Side-chain edits in a minibinder against acyl-CoA-binding protein

The target is acyl-CoA-binding protein: MADLKAQFEQASKDVKDLSERPDNDTLLKLYALYKQGSEGDVNGPKPGFFDFVGTAKHEAWSKLKGTAPDEAQKKYVDLVKKLRG

The starting design is a 94-residue minibinder: GKSEKEVLRLIAIAALEVVFGFKPPKDLDYESSSEETREKIKLLIDMNPEKVVKEVLEMIQEQIEEEDDYENLSFDPEETEKKVLKKAEKYLNQ

The predicted pose of the binder on its target:
């Protein structure tokens, strides 16, 4: 059986090979869960006013503040499995 | 009435909400922006709202195309423009 970290790493590869494109909201959730699982709580300066994609990414990640990295990794793996069908 | 800067902020919030499908961030801050950003704000606040929405959506599209990890972010320009205008009008009338 693969441990959680190995599953997390595999999911990050699998997400690039989805048969259907997820909507933008789901793509941002995938980003946020990956960052939380990899780096923990959101950090660094907030994006500038006209950095729209950066703002969306920062907001999505910030909503996961306080989530343990291994919990985020599990949620990421589960979401990728759901998207694969 | 709302200031020109607040109008631009509400349009930016509406665009984020329509394109990315989440509640707008409460702390968008352009008061501490770079001089380059302040000059862009000046240009945009002199435009009518329909043109501002088009410019904002063009900025978002360019940023999406520059992303290595999230090339799959996307939106339909014409459909999105109409939705952003409608949502921005609601915010402006509150």

All structures and binding outcomes here are computed rather than measured, with each verdict drawn from scoring a predicted interface.

The first step, S74->G in a binder loop, leaves predicted binding about the same. Serine hydrogen-bonds to target R21 and, through its backbone, to target N24. Glycine keeps only the backbone bond, so the R21 bond appears dispensable here. The starting design remains the template, the best design so far, on which each new edit is made.

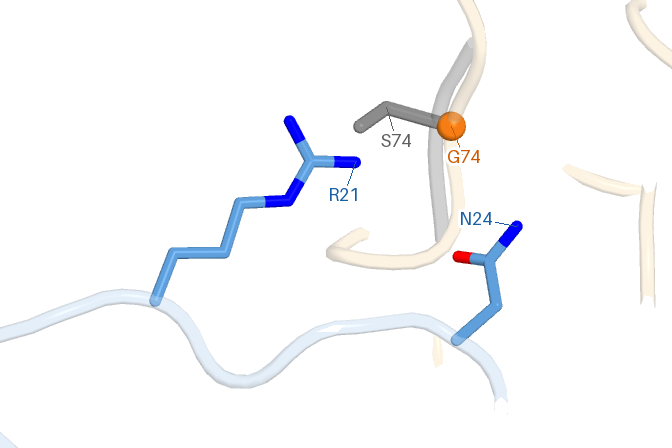
S74->G beside target R21 and N24, with the old side chain in gray, the new residue in orange and target residues in blue. Here and below, any dashes link polar atoms that lie close in one sampled model; the discussion ignores those that don't recur across predictions.

F20->L, in helix 1, scores far below the template and is dropped. Phenylalanine lies against target L28, V53 and A56, a hydrophobic patch that the smaller leucine may fill poorly. The edited binder cannot be placed reliably on the target, so its new contacts are unknown.

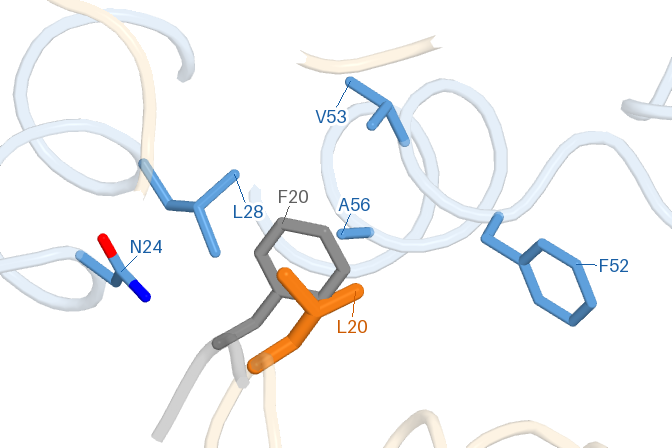
F20->L with target N24, L28, F52, V53 and A56.

With K40->R in helix 2, predicted affinity is essentially unchanged, and lysine stays. Lysine rests against target F50, whereas arginine finds no consistent partner. Elsewhere, binder D69 gains a salt bridge to target K57 and binder L8 loses contact with target F49, changes that may offset one another.

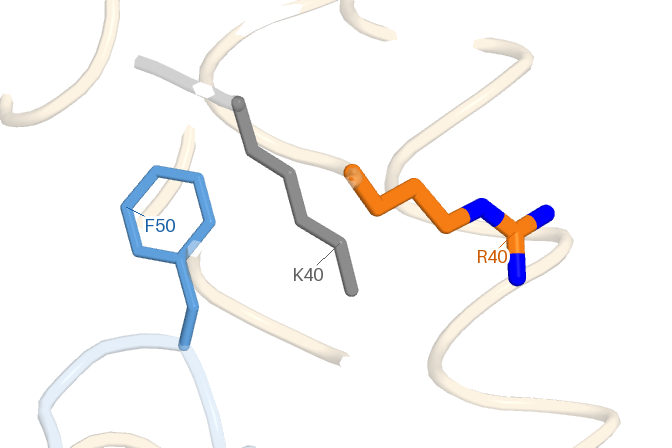
K40->R next to target F50.

Q63->L, in helix 3, is predicted to weaken binding and is not kept. Both side chains touch target D51, F52 and V53, but only glutamine can hydrogen-bond to the backbone of target F50, F52 and V53. Losing these bonds probably explains the decline, although packing also shifts elsewhere, with binder K40 and L44 leaving target F50 and binder A12 reaching it.

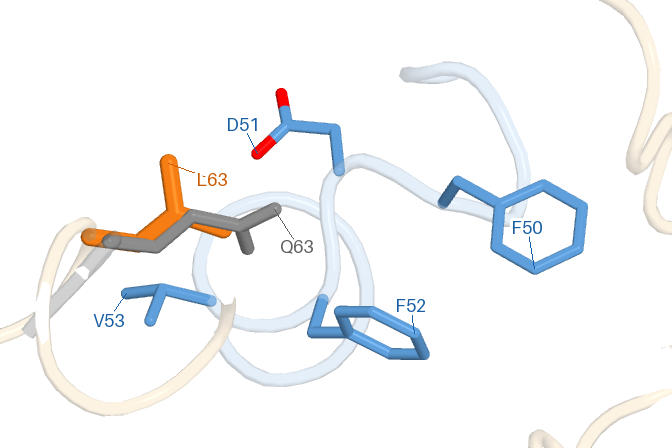
Q63->L among target F50, D51, F52 and V53.

The loop edit L73->G also scores below the template and is discarded. Leucine sits against target N24 and L27, while glycine only grazes N24. Neighbouring binder S74 loses its hydrogen bonds to target R21 and N24 as well, suggesting that the leucine holds this stretch of loop in place.

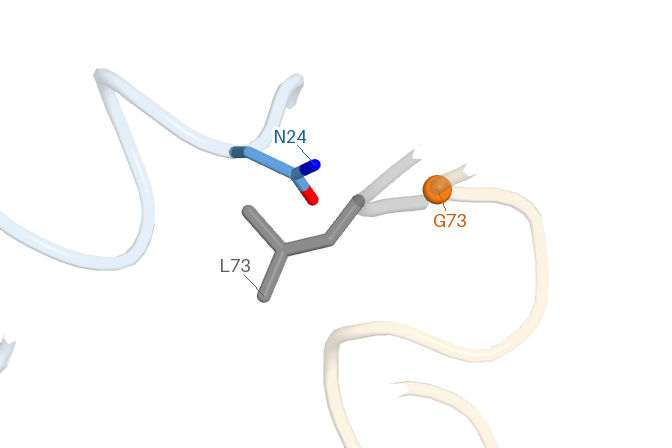
L73->G near target N24, with the old binder superimposed on the new pose.

A12->I, in helix 1, is predicted to strengthen binding. Alanine touches only target F52, whereas isoleucine reaches both F49 and F52. The larger hydrophobic side chain plausibly fills space beside these aromatic rings and shields more of their surface from water. This design becomes the template.

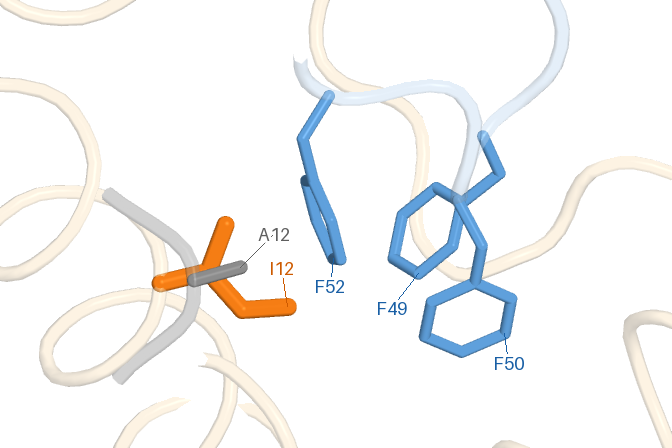
A12->I with target F49, F50 and F52.

Predicted binding holds about level after L28->M in a binder loop, and the edit is not adopted. The leucine contacts target F49, but methionine makes no lasting contact with the target. Other binder residues, now including I12, also cover F49, which may make the loss tolerable.

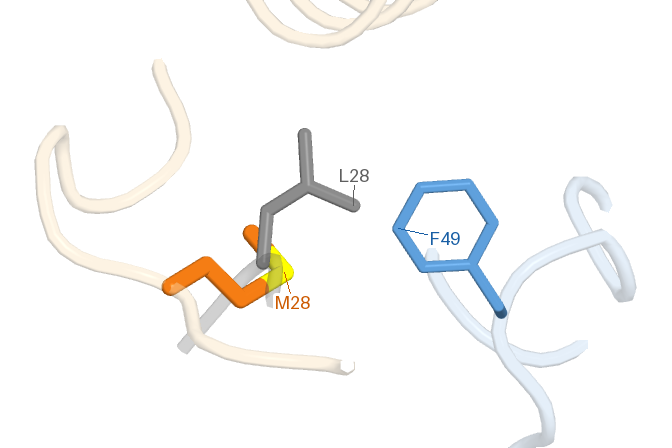
Binder L28->M beside target F49.

The next step repeats S74->G on the template carrying I12, and this time predicted affinity is lower. As before, the hydrogen bond to target R21 disappears and the backbone bond to target N24 survives. These contacts do not explain why the same edit fares differently on the two templates. Serine is retained.

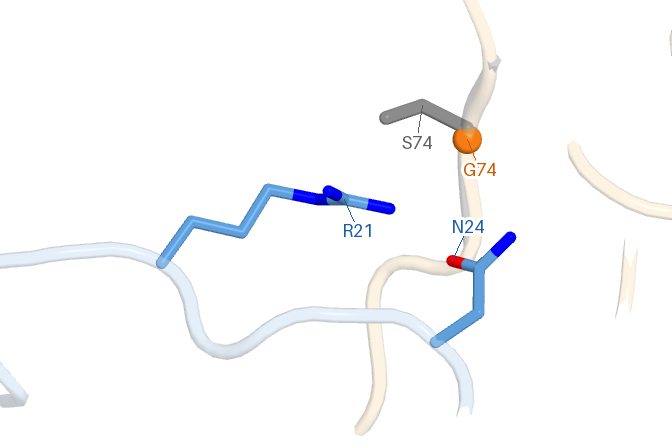
S74->G with target R21 and N24.

K40->I, in helix 2, reduces predicted binding and is set aside. Isoleucine lies against target F50 just as lysine does, while binder S74 loses its hydrogen bond to target R21. Isoleucine removes a positive charge and branches close to the backbone, a shape less suited to helices, and either change could contribute.

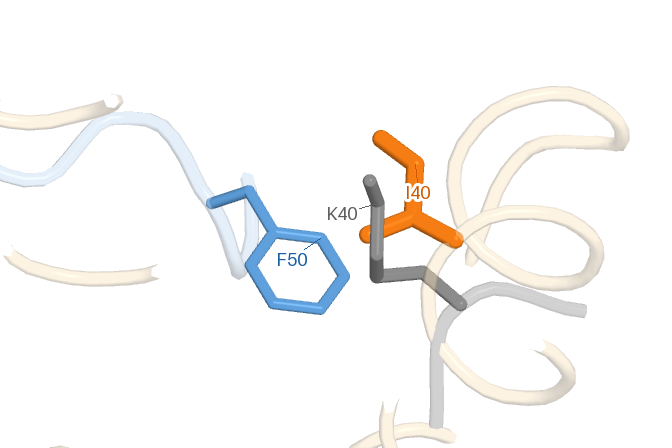
K40->I against target F50.

The design with V19->F in helix 1 is predicted to bind much more weakly, so valine stays. Position 19 keeps its backbone hydrogen bond to target N24, but binder S74 loses its bonds to target R21 and N24, and binder Y70 gains contact with target L27. The bulky ring may displace the loop carrying these binder residues.

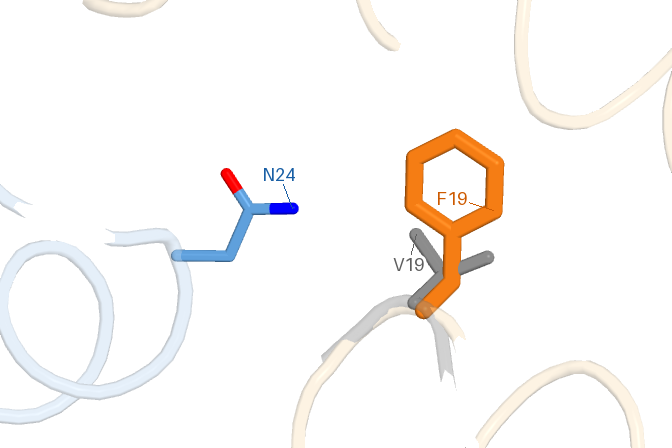
V19->F near target N24.

At the same position, V19->L scores below the template and is not carried forward. The backbone bond to target N24 again persists, but target V53 now touches binder L73 and loses binder F20. Both substitutions suggest limited room at position 19, with the larger side chain costing more.

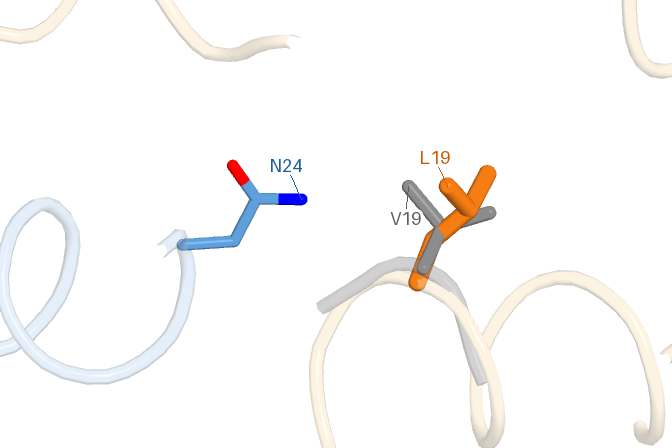
V19->L near target N24.

Back in helix 2, K40->V lowers predicted affinity, and the template stands. Valine preserves the contact with target F50, so the contacts offer no explanation. Arginine is tolerated on the earlier template without that contact, while isoleucine and valine keep it and fare worse. This points to charge or helix preference mattering more here than packing against F50.

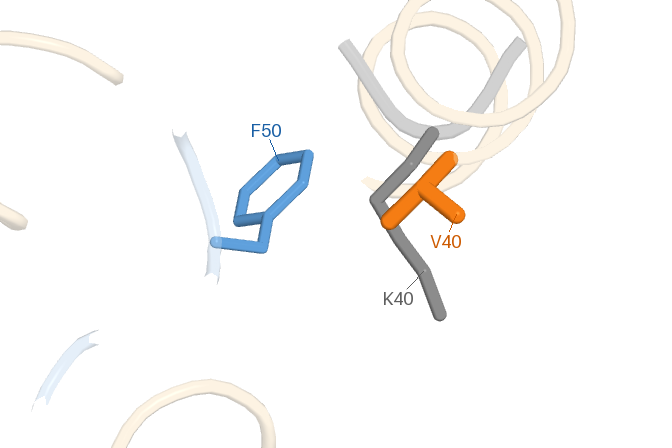
K40->V against target F50.

With the loop edit F22->I, the binder is predicted to bind more tightly. Both residues contact target A56 and E59, so no new partner accounts for the gain. The more compact isoleucine may simply fit this part of the target helix better than a flat ring. I22 joins I12 in the template.

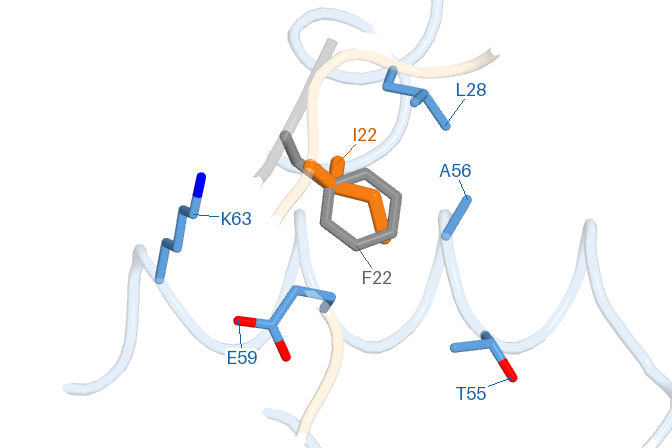
F22->I with target L28, T55, A56, E59 and K63.

Y70->I, in another loop, scores above the template. The tyrosine, which contacts target Y31 and K57 in the starting design, lies instead against target V15 and K16 in the current template. Isoleucine settles among target L27, L28, Y31 and K57, a largely hydrophobic surface that probably suits an aliphatic side chain. New packing also appears between binder P25 and target T55, binder E67 and target K57, and binder D69 and target Y31. The edit is carried forward.

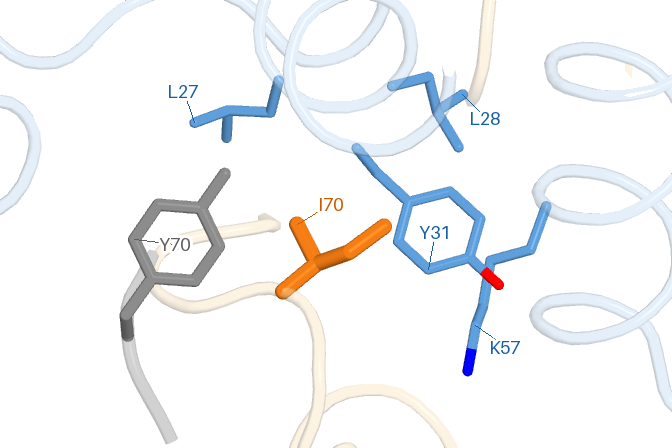
Y70->I among target L27, L28, Y31 and K57, with the old binder superimposed on the new pose.

T37->G, in helix 2, makes little difference to predicted binding and is not retained. Threonine contacts target F49 and F50, whereas glycine only brushes F50. Binder P25 also loses target T55, and binder D27 loses its salt bridge to target K46. These contacts appear to contribute little in this template.

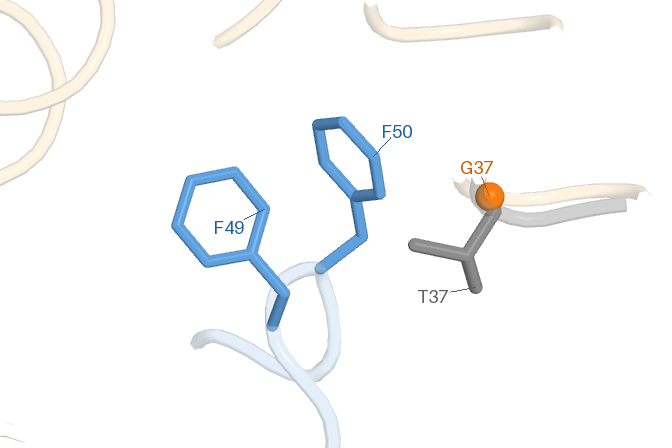
T37->G beside target F49 and F50.

I41->V, one turn along the same helix, scores about level with the template, which keeps isoleucine. The shorter valine still reaches target F49 and F50, which may be all this position requires. Binder L8 loses its contact with target F49 at no evident cost.

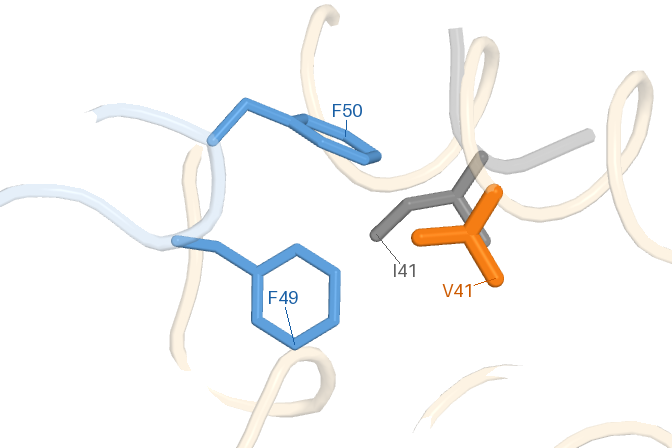
I41->V beside target F49 and F50.

The best design overall carries A12->I + F22->I + Y70->I. It scores far above the starting design, and its interface is predicted with confidence.

Its sequence is: GKSEKEVLRLIIIAALEVVFGIKPPKDLDYESSSEETREKIKLLIDMNPEKVVKEVLEMIQEQIEEEDDIENLSFDPEETEKKVLKKAEKYLNQ

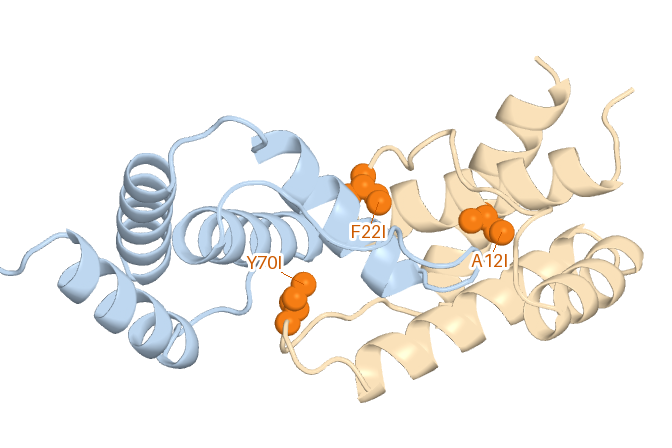
The whole final complex, with the target in pale blue, the binder in pale orange and the side chains that differ from the start as orange spheres.

The predictions favor a binder that covers the target's aromatic loop residues F49, F50 and F52 with mostly hydrophobic side chains. Binder I12, L16, I41, L44, V56, M59 and I60 supply much of this cover, with isoleucine preferred over alanine at position 12 and valine tolerated at 41. Within this region, binder position 63 is better as glutamine, which can bond to the target backbone, than as leucine. Against the target helices, the favored binder residues are an aromatic F20 on target L28, V53 and A56, a compact I22 on target T55, A56 and E59, an aliphatic I70 on target L27, L28, Y31 and K57, and L73 on target N24 and L27.

The predictions also favor keeping binder V19 and S74, whose backbones hydrogen-bond to target N24, and a long, positively charged side chain at position 40. They argue against enlarging binder V19, shrinking F20 to leucine, removing the amide of Q63, placing isoleucine or valine at 40, and putting glycine at 73 or, with I12 present, at 74.